Interviewer: Which surface of the target does this antibody Fv cover?

Designer: It lies across several strands, the adjoining loops and some helical residues of the S1 motif domain of polyribonucleotide nucleotidyltransferase from Deinococcus geothermalis. All structures and binding effects here are computed, not measured.

Interviewer: The target sequence is: GEEYEGTVVKTAPFGAFVNLFPGQDGMLHISQMSENRVNAVEDVLNVGDRLRVKIANIDDRGKIDLIRP

The starting antibody is: VH: QVQLVQSGAEVKKPGASVKVSCKASGYISTSDAVNWMRQAPGQGLEWMGWIIILDRATKYADKFQGRVTFTLDTSISTAYMELSRLRSDDTAVYYCARVDLWSGGILQYWGQGTLVTVSS VL: DVVMTQSPLSLPVTLGQPASISCRSSQSVQASSGETYLHWYLQKPGQSPQLLIYKVSNRASGVPDRFSGSGSGTDFTLKISRVEAEDVGVYYCMQNFYLPLTFGQGTKLEIK

Folding the sequences together gives this model.
Amino acid sequence: GEEYEGTVVKTAPFGAFVNLFPGQDGMLHISQMSENRVNAVEDVLNVGDRLRVKIANIDDRGKIDLIRP
Amino acid sequence: QVQLVQSGAEVKKPGASVKVSCKASGYISTSDAVNWMRQAPGQGLEWMGWIIILDRATKYADKFQGRVTFTLDTSISTAYMELSRLRSDDTAVYYCARVDLWSGGILQYWGQGTLVTVSS
Amino acid sequence: DVVMTQSPLSLPVTLGQPASISCRSSQSVQASSGETYLHWYLQKPGQSPQLLIYKVSNRASGVPDRFSGSGSGTDFTLKISRVEAEDVGVYYCMQNFYLPLTFGQGTKLEIK
Repeated sequence: GEEYEGTVVKTAPFGAFVNLFPGQDGMLHISQMSENRVNAVEDVLNVGDRLRVKIANIDDRGKIDLIRP
Repeated sequence: QVQLVQSGAEVKKPGASVKVSCKASGYISTSDAVNWMRQAPGQGLEWMGWIIILDRATKYADKFQGRVTFTLDTSISTAYMELSRLRSDDTAVYYCARVDLWSGGILQYWGQGTLVTVSS
Repeated sequence: DVVMTQSPLSLPVTLGQPASISCRSSQSVQASSGETYLHWYLQKPGQSPQLLIYKVSNRASGVPDRFSGSGSGTDFTLKISRVEAEDVGVYYCMQNFYLPLTFGQGTKLEIK
């Protein structure tokens, strides 16, 4: 539930990987980037962008799902 | 491994609705999305849209906007596609496919398909 | 929408001979990472599509090494080095970099 400031380190279809800490990335899904017509992640985010995120879920394999605050 | 089992074939009249189910066995992650495609007889594949498990956000291809609805019942690991105001040109095999968004959104696992026939 | 154009649409091939299928996208589907989100599927008669090649050149698990993919920019190729009877079906290219996801028209491979 706590907010983090992260850095986009990679974009992919449907999402972006955001670094939260050294060695710890999470996925920000395209649904969280805008409620309006987003057809590609790279239309709204680029590698190096900084943004505020929250952890929504951590799965059994340690994969972190992120949302916007 | 994930297996997707769809509901059986349906015959509908024009103007009716159809609801196709897609049940997953095995592990389903909130980072997954369920995609829906269709294939008219003798024709190619057409993407209808997706629903993201985490937040149930949907995206519908423009052609289907206003006629299609995707839903999830996570308690039974099942996704649904409902298409309303059916026309004869909606006759097709409908497929669900699951994508792991962490793997780049690749449509690796497909259901067996559900034939929907729309005839008077 | 990104239009995916395949050629040929019909491909009769003699058993044991090579086959080549072309796919062209109407715009780049390459991410800033350099990864290109172009994929190939085979739909065998009476079956669901199955993934063959992802991100241009990576074979999916269980796909024989006689299948290879290549390409750059907007032009992509699927090659089968020696066609076997089990390769019969319709081949589709697909891109998932942009929404909507779009497929090529399909190439029907037949043994002549």

Numbering is sequential along each chain, and antibody residues are marked heavy or light. Is binding diminished in the heavy Y27R + light Y98H mutant?

Designer: No, predicted binding is about the same, so the starting design stays. Heavy Tyr27 only grazes target Asp59 and Asp60, whereas arginine forms a salt bridge with the latter. At light 98, histidine loosens tyrosine's packing against target Ala40. Gain and loss may cancel.

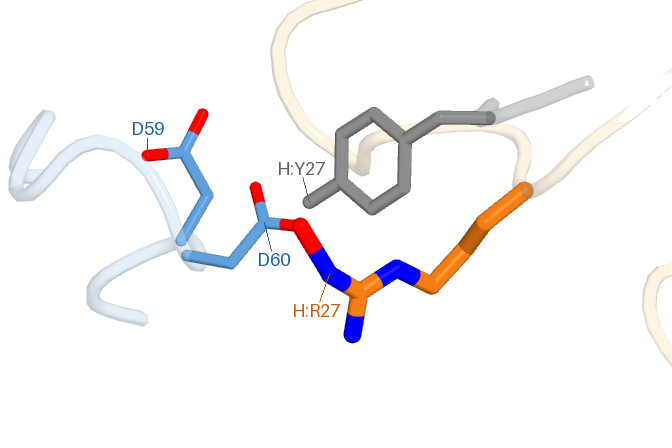
Heavy Y27R beside target Asp59 and Asp60, with the old side chain gray, the new one orange and target residues blue. Throughout, dashed lines are the polar contacts of just the one model drawn; a bond that most other predictions lack is treated as absent in the text.

Interviewer: Would heavy L54A + heavy A57S bind less well than the starting design?

Designer: Yes, it is predicted to. Alanine at heavy 54 still meets target Asp65, and serine at heavy 57 turns a glancing contact with target Ser31 into a hydrogen bond. However, heavy Asp55 loses its bond to target Ser31, and light Leu99 leaves target Phe14, which may outweigh the gain.

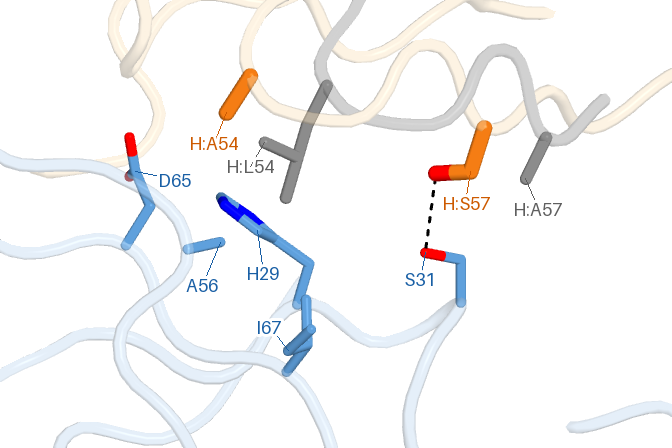
Heavy L54A + heavy A57S with target Ser31, Ala56 and Asp65.

Interviewer: So if I introduce heavy I106T + light Q30V + light E35D + light F97Y, does binding go down?

Designer: No, predicted binding holds steady, and nothing is carried forward. Light Asp35, though shorter than glutamate, keeps the salt bridge to target Lys10. Light 97 trades packing against target Glu42 for a hydrogen bond. The other two positions make no lasting target contact.

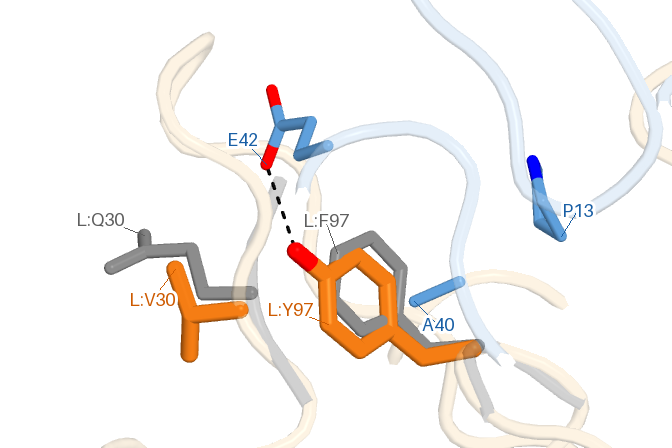
Light F97Y + light Q30V with target Pro13, Ala40 and Glu42.

Interviewer: Can you tell me whether heavy I28T + heavy V99I + light F97Y + light L101P damages the interface?

Designer: No, it is expected to benefit binding, and this becomes the best design so far. The larger heavy Ile99 reaches target Phe14, which valine does not, while proline at light 101 eases away from that ring. Light Tyr97 hydrogen-bonds to target Glu42 and rests against target Ala40. Heavy 28 stays out of contact. No single replacement can take the credit.

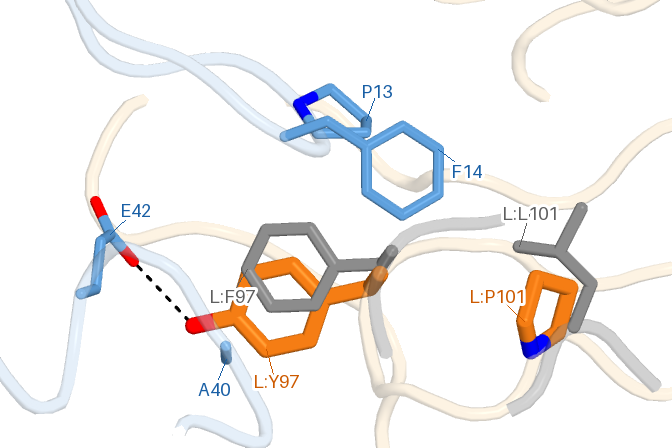
Light F97Y + light L101P with target Phe14, Ala40 and Glu42.

Interviewer: Would you expect adding heavy I106S + heavy L107K to destabilise the complex?

Designer: No, the modelled complex is greatly stabilised, making this the best design so far. Neither position in the third heavy loop steadily touches the target, before or after, so direct contacts don't explain it. Swapping hydrophobic side chains for polar ones may resettle the loop: heavy Leu101 gains target Pro13 and leaves target His29, while heavy Ile99 leaves target Phe14.

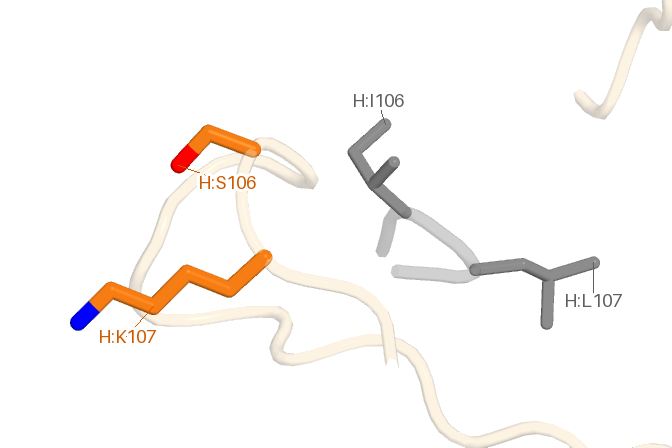
Heavy I106S + heavy L107K, with the old binder laid onto the new pose and no target residue close enough to draw.

Interviewer: Sort heavy L54Y + light L99Y into one of three bins: stronger binder, weaker binder, or no change.

Designer: A far weaker binder in the prediction, with no reliable pose. Heavy Leu54 fits against target Ala56 and Asp65. Light Leu99 lies on target Phe14, its backbone bonded to that of target Asn39. Tyrosine may be too bulky at either site.

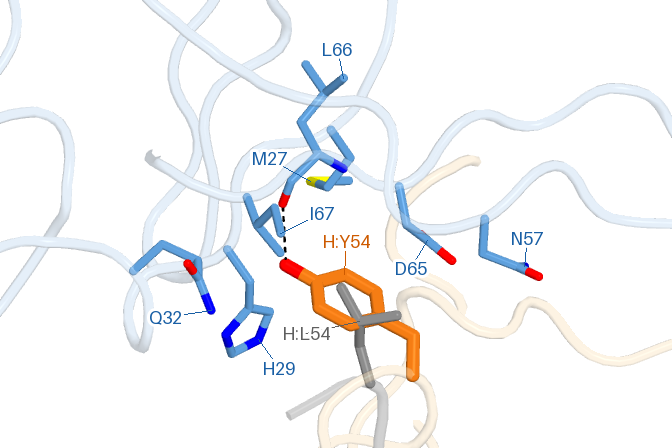
Heavy L54Y with target His29, Asn57 and Asp65.

Interviewer: Is binding diminished with heavy S31Y + heavy A57Q + heavy L101F + light L99N?

Designer: Yes, predicted binding is greatly diminished, and the new contacts are uncertain. Heavy Ser31 normally hydrogen-bonds to target His29 and Asp65, heavy Ala57 skims target Ser31, and heavy Leu101 meets target Pro13 and Met27. Larger residues could crowd these sites, and polar asparagine at light 99 may suit target Phe14 poorly.

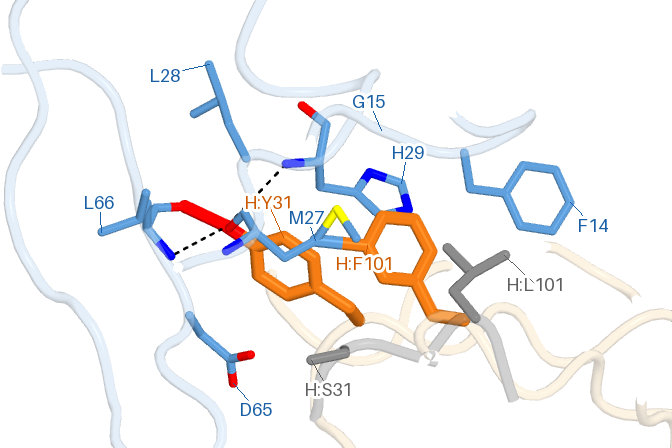
Heavy S31Y + heavy L101F with target Met27, His29 and Asp65.

Interviewer: Would heavy W50P + light Y37R + light Y97D + light L99P bind less well than the best design so far?

Designer: Yes, far less well by prediction, without a trustworthy pose. It removes heavy Trp50 and light Leu99 from target Phe14, and the light Tyr37 ring from target Pro13. The prolines may also distort the backbone, and light Asp97 could repel target Glu42.

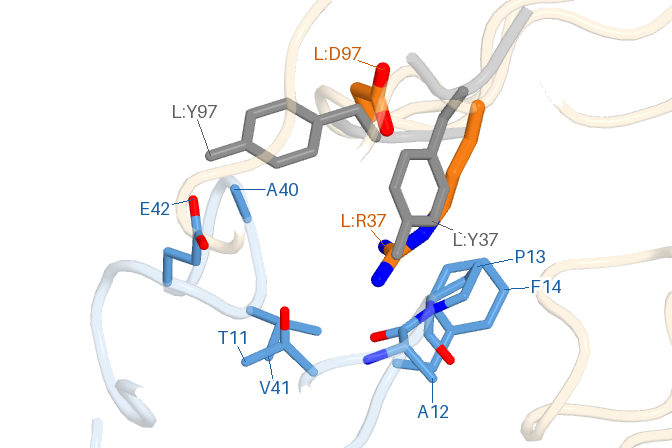
Light Y37R + light Y97D, laid onto the earlier design's pose, with target Thr11, Pro13 and Glu42.

Interviewer: If I introduce heavy S106I + light Y97F, does binding go down?

Designer: Yes, predicted binding drops sharply. Both replacements restore starting residues. Without the hydroxyl, light 97 still touches target Glu42 but loses the hydrogen bond and its contact with target Ala40. Heavy 106 remains off the target. At least one of these positions matters here, although the earlier mutant containing heavy I106T + light F97Y shows no gain, so context probably counts.

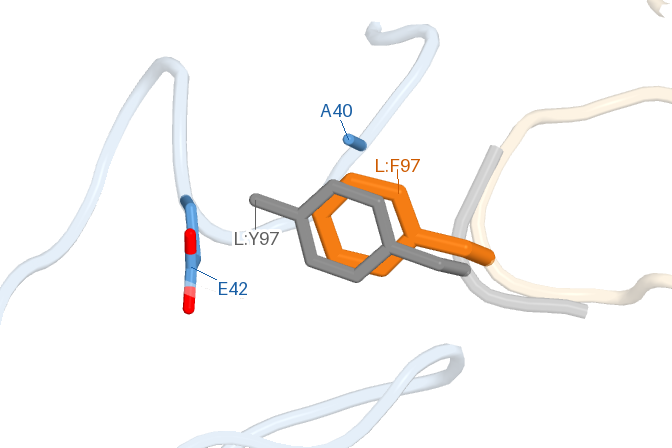
Light Y97F with target Ala40 and Glu42.

Interviewer: Can you tell me whether heavy D55S + light Y37L damages the interface?

Designer: Yes, binding is expected to suffer badly, and no dependable pose emerges. Heavy Asp55 hydrogen-bonds to target Ser31 and Gln32, which serine may be too short to reach. Leucine cannot reproduce the bond from light Tyr37 to the backbone of target Thr11.

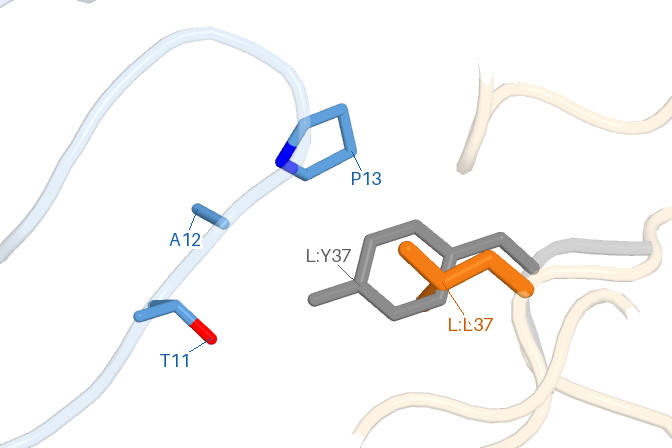
Light Y37L with target Thr11, Ala12 and Pro13.

Interviewer: Would you expect light Y37K + light Y97W to destabilise the complex?

Designer: Yes, the modelled complex is strongly destabilised. Light Lys37 still lies against target Pro13, and light Trp97 against target Pro13 and Glu42, but the hydrogen bonds to target Thr11 and Glu42 vanish. Packing alone seems a poor substitute.

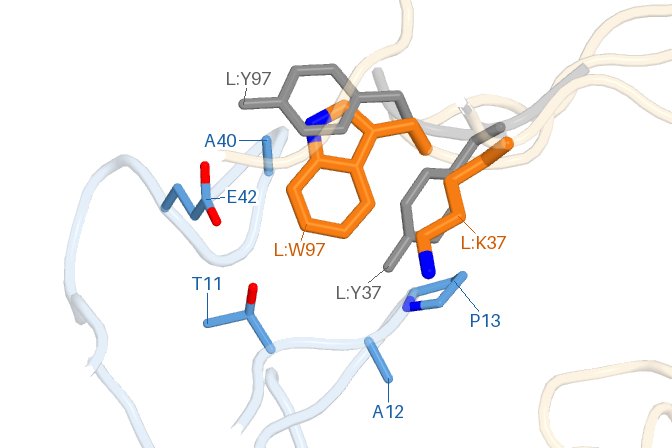
Light Y37K + light Y97W with target Thr11, Pro13 and Glu42.

Interviewer: Stronger, weaker or no change for heavy D55E + light A31K + light S33G + light Y98M?

Designer: Predicted much weaker, with the pose unresolved. The longer glutamate may misalign the bonds to target Ser31 and Gln32, and methionine removes the ring covering target Asn39 and Ala40. Light Ala31 and Ser33 only brush target Glu42 beforehand.

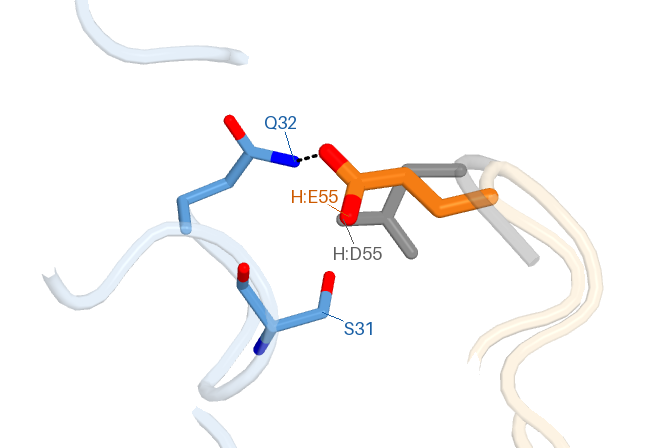
Heavy D55E with target Ser31 and Gln32.

Interviewer: Is binding diminished with heavy K59F + heavy W102F + light Y37F + light Y98F?

Designer: Yes, predicted binding is diminished. Heavy Phe59 reaches target Arg37, and heavy Phe102 keeps target Phe17 and Met27 while shifting from target Lys63 towards target His29. However, light 37 loses its bond to target Thr11, light 98 leaves target Asn39, and heavy Ser31 loses its hydrogen bonds. Those losses may dominate.

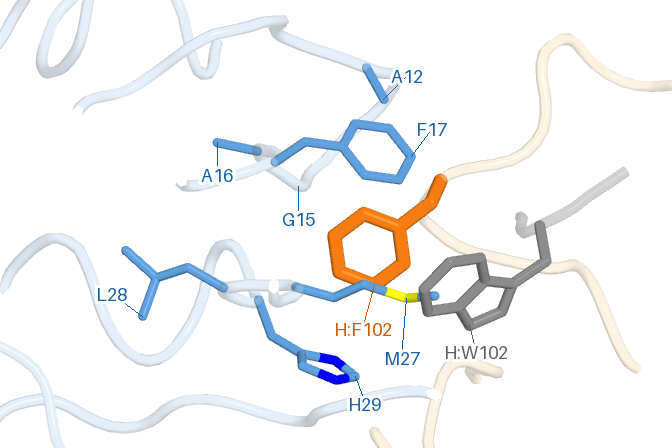
Heavy W102F, with the old binder laid onto the new pose, beside target Phe17, Met27 and His29.

Interviewer: Would heavy Y27H + light A31I bind less well than the best design so far?

Designer: Yes, modelled binding is far weaker. Histidine keeps tyrosine's contact with target Arg61 but loses its hydrogen bond and packing with target Asp59. Light Ile31 presses against target Glu42, possibly displacing light Tyr97, which loses its hold there.

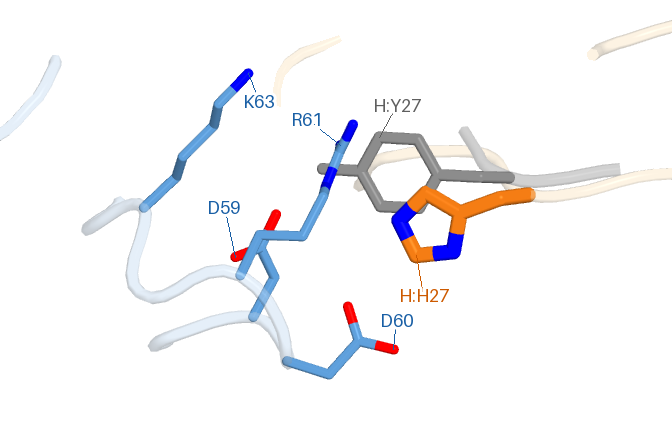
Heavy Y27H with target Asp59 and Arg61.

Interviewer: If I introduce heavy T30D + light Y37I, does binding go down?

Designer: Yes, computed binding falls steeply, leaving the pose uncertain. Heavy Thr30 hydrogen-bonds to target Asn57 and Asp65, and the latter could repel an incoming aspartate. Isoleucine at light 37 has no ring for target Pro13 or hydroxyl for target Thr11.

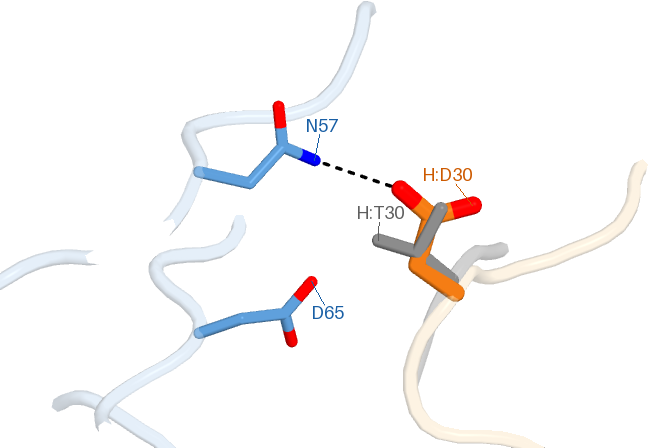
Heavy T30D with target Asn57 and Asp65.

Interviewer: Which design is best overall?

Designer: The one carrying heavy I28T + V99I + I106S + L107K and light F97Y + L101P, predicted to bind far better than the start: VH: QVQLVQSGAEVKKPGASVKVSCKASGYTSTSDAVNWMRQAPGQGLEWMGWIIILDRATKYADKFQGRVTFTLDTSISTAYMELSRLRSDDTAVYYCARIDLWSGGSKQYWGQGTLVTVSS VL: DVVMTQSPLSLPVTLGQPASISCRSSQSVQASSGETYLHWYLQKPGQSPQLLIYKVSNRASGVPDRFSGSGSGTDFTLKISRVEAEDVGVYYCMQNYYLPPTFGQGTKLEIK

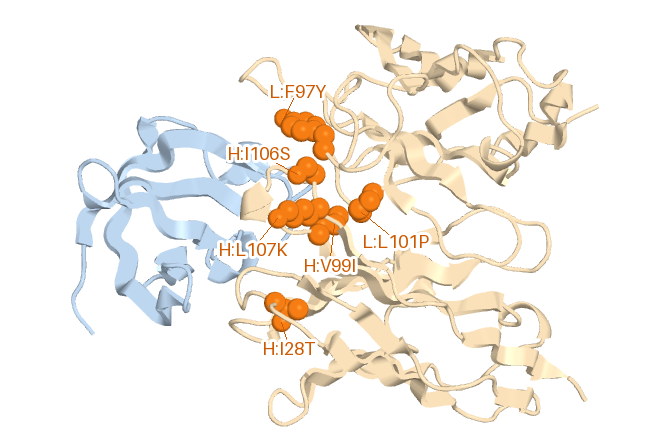
The final complex, with the target pale blue, the binder pale orange and side chains that differ from the start as orange spheres.

Interviewer: What does this target want from a binder?

Designer: The predictions favour hydrophobic cover for target Pro13, Phe14, Phe17 and Met27, from heavy Trp50, Leu101 and Trp102 and light Leu99. Around that they favour hydrogen bonds: tyrosines at light 37, light 97 and heavy 27, small hydroxyl residues at heavy 30 and 31, and aspartate at heavy 55. Serine and lysine at heavy 106 and 107 help together, apparently indirectly.

They argue against replacing those tyrosines, putting bulky rings at the leucine sites, or placing acids beside target Glu42 and Asp65. Since every mutant combines replacements, each single-position preference remains an inference.